Researcher: The target is a Uma2 family endonuclease from a Chloroflexota bacterium, possibly just one domain: MLKRSLATEFTAEQYLALEDVSDTKHEFYDGKIYDMAGGTPDHNLVSANMITALNNALAQTPCRVFDSDMRILIEDEELYTHPDVSVVCGKMQFDPKSKSTLTNPIVLVEAMSPSTRAYDRGAKFKFYKKIPSLQELVLVESERAHVEVLRRIPRGQWTIEIYNDLDAVAVLKTIEGEISLRQIYAKVTWLD

The starting design is a 64-residue minibinder: KKEDKFEFEEDEDDRELAIEIFKKLMKKIEKMKKSGPGNSDIPKKIKELLQIMIKLAKSLGKDQ

Computed backbone of the complex, before any changes:
Amino acid sequence: MLKRSLATEFTAEQYLALEDVSDTKHEFYDGKIYDMAGGTPDHNLVSANMITALNNALAQTPCRVFDSDMRILIEDEELYTHPDVSVVCGKMQFDPKSKSTLTNPIVLVEAMSPSTRAYDRGAKFKFYKKIPSLQELVLVESERAHVEVLRRIPRGQWTIEIYNDLDAVAVLKTIEGEISLRQIYAKVTWLD
Amino acid sequence: KKEDKFEFEEDEDDRELAIEIFKKLMKKIEKMKKSGPGNSDIPKKIKELLQIMIKLAKSLGKDQ
């Protein structure tokens, strides 16, 4: 799916100034500002369910869970984006240009639709790998039971664990947490 | 499908996005002028938003 973008280039400061007053979110990469599509109800629901599950699992830890309004900067690419969920533990680090833009998440979650699956799994993962603190990326399909946990291991490598049964329990080793797929997919419209 | 490359470059429909943002910026600047009491950062933010509007206007005019 093609993203709408503005025809001219902007600085990161101009992008951040736009975002401070915008009613909708945009991404920024290589001087270009890109529109972000809204989510479907099931996309938004699985994102909310993930936030609930992560907050419960992390309740007694120094970790914070944020929704998609938390902007993330991938410093090596100067990419500003809004993952559906982000987790940071301990001291939060921020972009010098923006005290509301996080640079050190340890877990990110993307709720996927069929139209965004290839992008999220391919290109966006390549960018996310450049976040030094990131240890796990969780990809959640919103229109069927399918969860992938991509986990950083030594030597710059990543493993993938796939969970595609509602009775399965997804393991997030980084936070020593377990999240059942029934919790992730609670009340989605395609379950009966 | 070969969508494994990251592609932020978009074609043609960006005129509508530019118009949408231009209109929203005009509205926000008017609100900031009315409700920005004494914060020294407000004039700087308005200047930055005006620079964005100028860039948008140039892009829209370039397409004729």

Which site are we considering?

Modeller: The target's Leu2–Phe10 loop, a helix bearing Gln14 through Val21, a loop with Ser22, Asp23 and His26, and a strand leading through Tyr34 toward Asp35. All structures and effects here are computed, with outcomes based on how a model rates the interface, and none is measured. The starting design, our initial reference, has no reliable placement on the target.

Researcher: What do F8M and L17D do in the binder's first helix?

Modeller: The pair ranks lower. It replaces an aromatic ring and adds a charge, but neither design docks convincingly, so contacts offer no explanation.

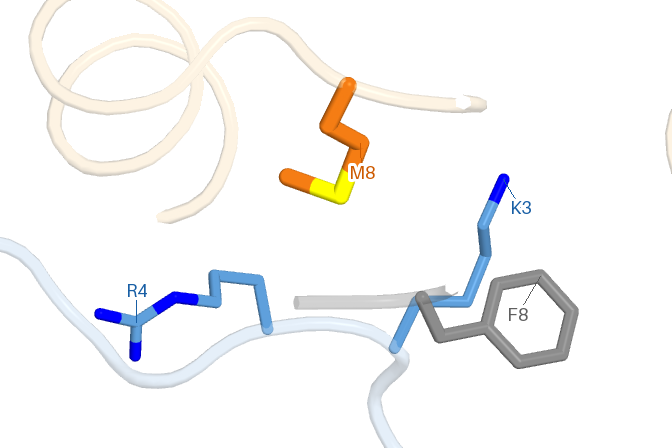
F8M near target Lys3 and Arg4, with the old side chain gray, the new one orange and target residues blue. Dashes in these pictures mark polar contacts in a single prediction; the text counts only contacts that most of the models share.

Researcher: And D13E, in the same helix?

Modeller: It comes out behind in the prediction. The acidic side chain lengthens, and the pose stays uncertain.

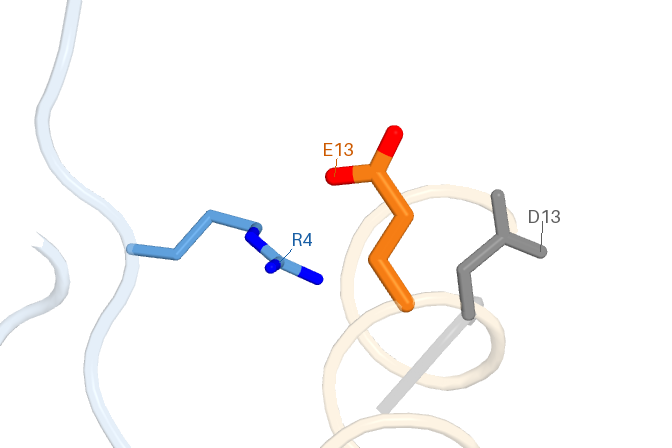
D13E near target Arg4.

Researcher: What about E10M?

Modeller: The calculation disfavors it. Trading this first-helix charge for a hydrophobic chain yields no dependable pose.

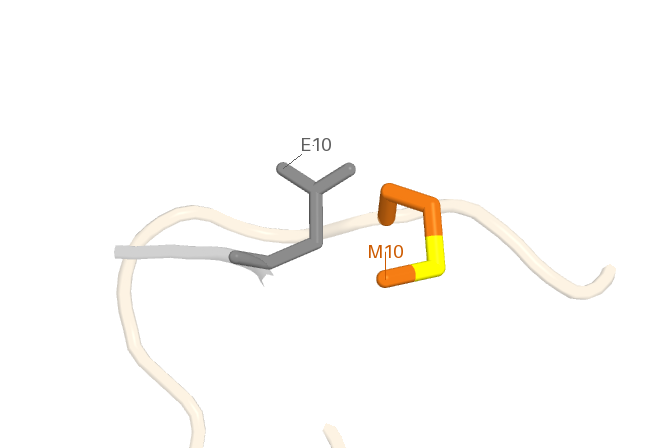
E10M, with no target residue close enough to draw.

Researcher: How do E9Y and K28S fare?

Modeller: Computed binding goes down. The first helix loses two charges, and without a trustworthy placement I cannot say which matters.

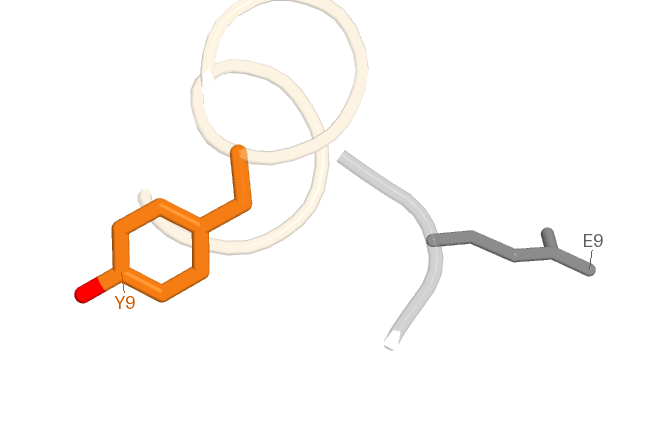
E9Y, with no target residue within drawing range.

Researcher: And E9V?

Modeller: It ranks about level. With glutamate or valine, the binder's position remains unresolved.

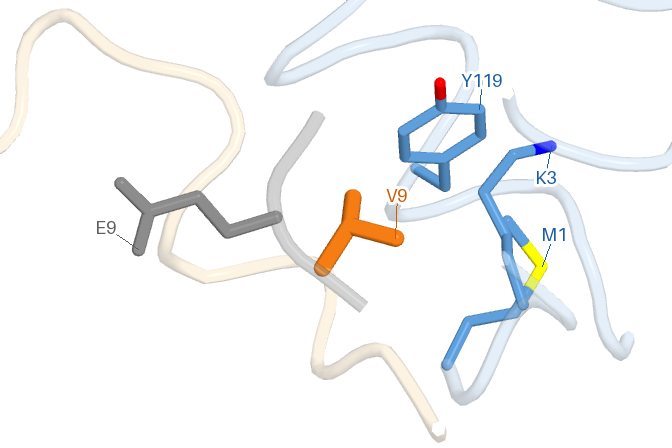
E9V with target Met1, Lys3 and Tyr119.

Researcher: What about E10R with L49F?

Modeller: Together they rank lower. A charge reversal in the first helix and a ring in the second leave docking unsettled, so the starting design remains the reference.

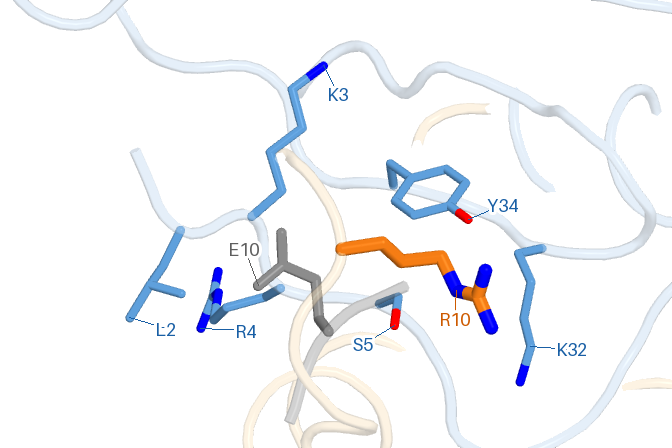
E10R near target Leu2 through Ser5, Lys32 and Tyr34.

Researcher: What does K24M do?

Modeller: Computed binding goes up sharply. The binder now has a defined pose, with Met24 of its first helix against target Ser22. Methionine keeps lysine's reach without its charge, which may make close packing beside the target's Leu18 and Val21 easier. This becomes the reference.

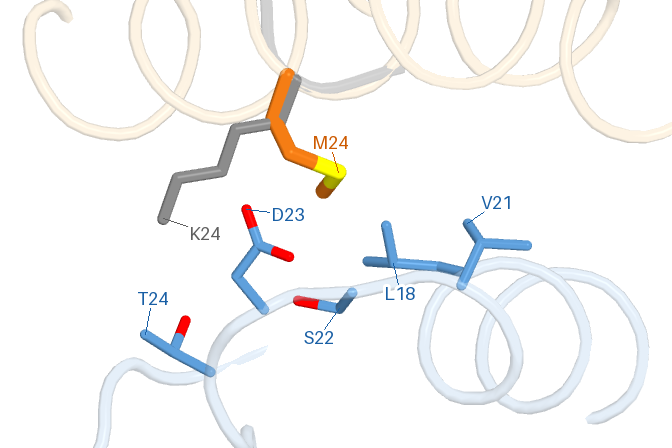
K24M with target Leu18 and Val21 through Thr24.

Researcher: And K28Q, one turn along?

Modeller: It falls far behind in the prediction. Binder Lys28 rests on target Val21 and forms a salt bridge with Asp23. Neutral glutamine cannot make that bridge, which probably explains why the pose becomes unreliable.

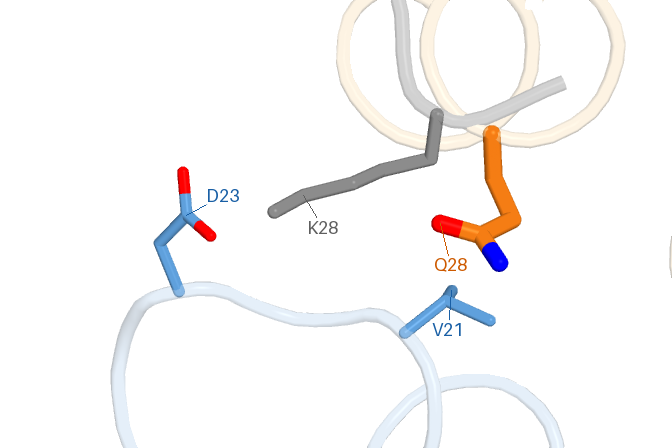
K28Q beside target Val21 and Asp23.

Researcher: How does the E12L substitution fare?

Modeller: It ranks much lower. Binder Glu12 touches target Leu2 and hydrogen-bonds through its backbone to Ser5; leucine keeps only the Leu2 contact. The binder also loses Asp11's salt bridge to target Lys32 and Glu48's contact with target Ala17. Backbone bonds need no particular side chain, so I suspect a wider disturbance of the fit.

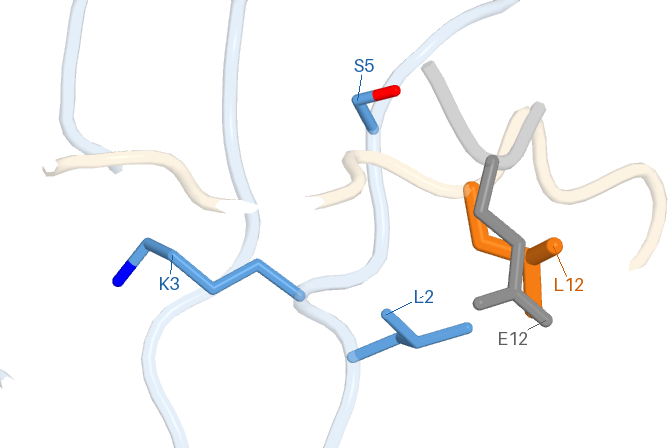
E12L with target Leu2, Lys3 and Ser5.

Researcher: What about L17A?

Modeller: The calculation strongly disfavors it. Binder Leu17 nestles against target Arg4, Ser5, Leu6 and Asp35. Alanine is probably too small to fill that space, and no dependable pose survives.

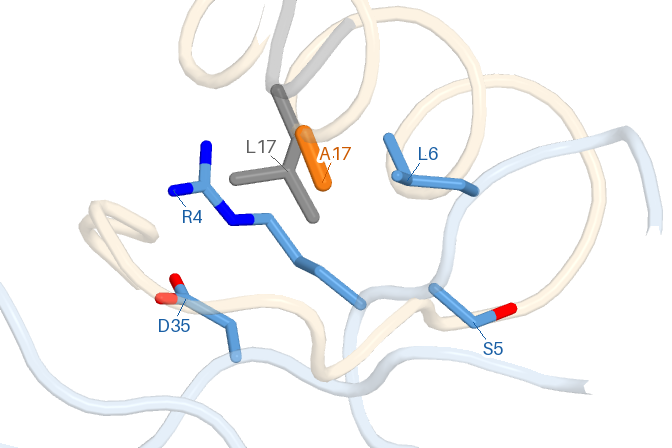
L17A laid onto the reference pose, with target Arg4, Ser5, Leu6 and Asp35.

Researcher: And I52Y, in the second helix?

Modeller: Computed binding goes down steeply. Binder Ile52 sits against Gln14 and Leu18 of the target helix, whereas the tyrosine variant cannot be placed reliably. Its larger ring may crowd a snug junction.

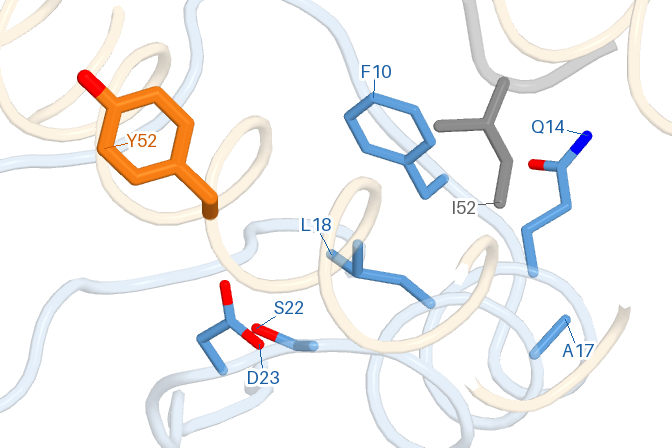
I52Y laid onto the reference pose, near target Phe10, Gln14, Ala17 and Leu18.

Researcher: What happens with D13E and L17F together?

Modeller: They come out ahead in the prediction and form the new reference. Binder Phe17 keeps leucine's partners and also reaches target His26 and Tyr34, plausibly filling the space more completely. Binder position 13 trades target Ala7 and a Lys32 salt bridge for contact with Arg4.

The pose shifts too: binder Asp14 gains a hydrogen bond to the target's Ser5 backbone, while binder Phe8 leaves target Tyr29 and Tyr34, and binder Asp11 loses its Lys32 bridge. D13E alone ranks lower in the starting design, but neither substitution is isolated in this background, so the credit stays with the pair.

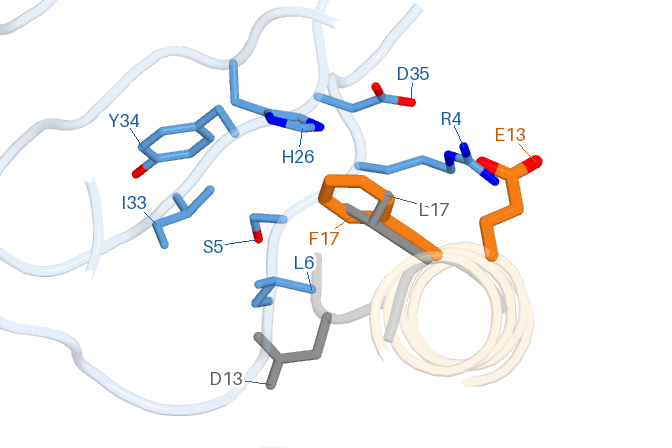
L17F and D13E with target Arg4, Ser5, Leu6, His26, Tyr34 and Asp35.

Researcher: How about E16W with F17E?

Modeller: This trial ranks far lower. Binder Glu16 only grazes target Arg4, while Phe17 is extensively engaged, and the variant has no settled pose. Putting a negative charge near target Leu6 and Asp35 is a likely cause, though the tryptophan could contribute.

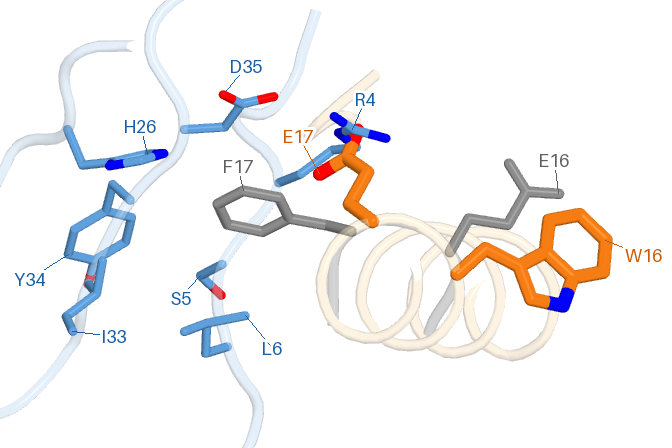
F17E and E16W laid onto the reference pose, near target Arg4, Leu6, His26, Tyr34 and Asp35.

Researcher: And D14A with E48W?

Modeller: They are heavily disfavored by the calculation. Binder Ala14 loses aspartate's bond to the target's Ser5 backbone and merely brushes Ser5 and Ala7. In the second helix, Trp48 lies against target Gln14, where glutamate had skimmed Ala17. The lost bond, the added bulk or both could be responsible.

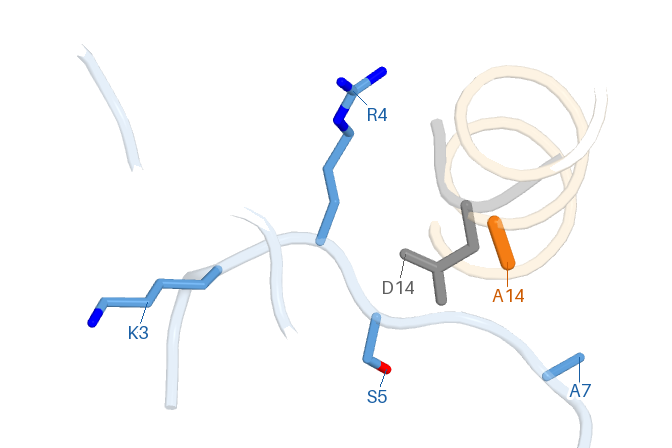
D14A with target Lys3, Arg4, Ser5 and Ala7.

Researcher: What do A18S and S59A do?

Modeller: Computed binding hardly moves, and the reference stays. Binder position 18 goes from faint contact with target Leu6 to a hydrogen bond with the Ala7 backbone. Ala59 in the second helix sits more firmly on target Ala7 and Thr8 than serine does, and binder Ile21 reaches target Leu6. These added contacts bring no clear predicted gain.

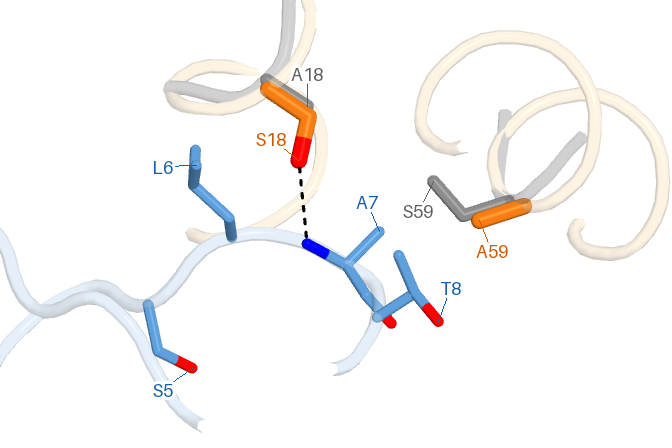
S59A and A18S with target Ser5 through Thr8.

Researcher: And Q51E?

Modeller: The ranking is essentially unchanged. Binder Gln51, in the second helix, only skims target Gln14, and glutamate has no lasting partner, suggesting a peripheral position.

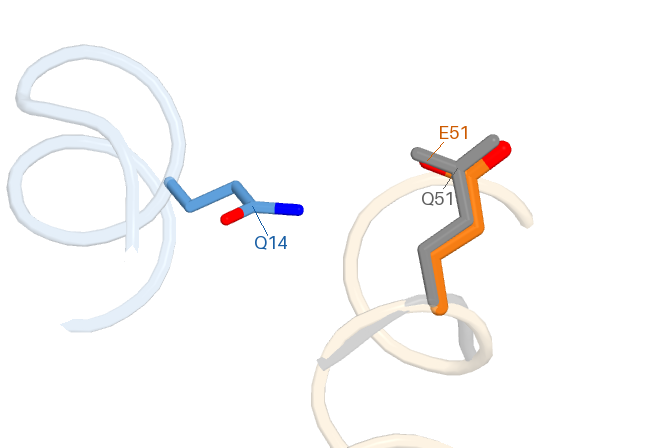
Q51E near target Gln14.

Researcher: What about L56I?

Modeller: It comes out about even in the prediction. Binder Leu56 meets target Leu6 and Phe10, while isoleucine retains only Leu6. A similarly sized hydrophobic chain seems sufficient, though the substitution is not carried forward.

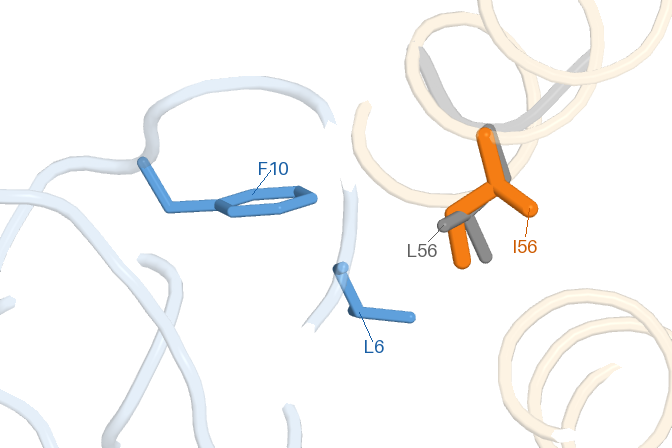
L56I beside target Leu6 and Phe10.

Researcher: And E12K with K55I?

Modeller: The calculation has no real preference. In the shifted pose, binder position 12 has no persistent partner with either charge. Binder Lys55 lies on target Phe10 and hydrogen-bonds to Gln14 and the Glu9 backbone. Isoleucine gives up those bonds but keeps Phe10 and adds Thr8, so packing may compensate.

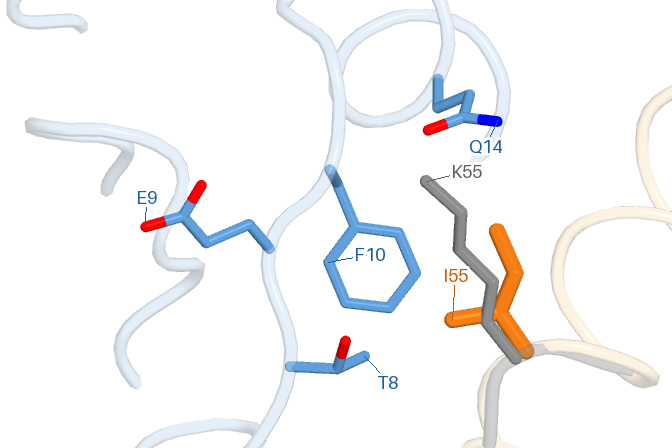
K55I with target Thr8, Glu9, Phe10 and Gln14.

Researcher: Which design is best overall?

Modeller: The one carrying D13E, L17F and K24M, which ranks far higher than the start and has a confidently predicted interface: KKEDKFEFEEDEEDREFAIEIFKMLMKKIEKMKKSGPGNSDIPKKIKELLQIMIKLAKSLGKDQ

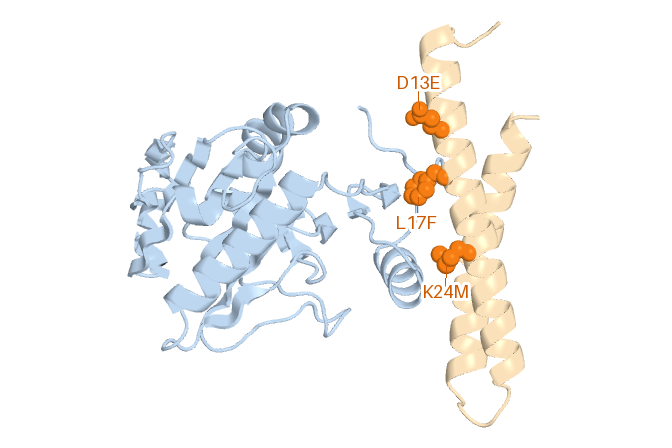
The final complex, with the target pale blue, the binder pale orange and the substituted side chains as orange spheres.

Researcher: What does this target want from a binder?

Modeller: The predictions favor two helices covering its N-terminal loop and neighboring helix. Along the binder's first helix, they favor a large hydrophobic residue at 17, against target Arg4–Leu6, His26 and Tyr34; methionine over lysine at 24, beside Ser22; and lysine at 28, pairing with Asp23. Binder Asp14 bonding to the target's Ser5 backbone and binder Glu13 and Glu20 meeting Arg4 add polar support, though their separate contributions are untested.

Binder Ile21, Leu25, Leu49 and Ile52 cover the target's hydrophobic Leu18 and Val21, while Lys55 and Leu56 cover Phe10. Positions 51, 55 and 56 appear to tolerate some change. The calculations argue against shrinking position 17, neutralizing 28 or putting a bulky ring at 52 and, less directly, against an acid at 17 or losing Asp14.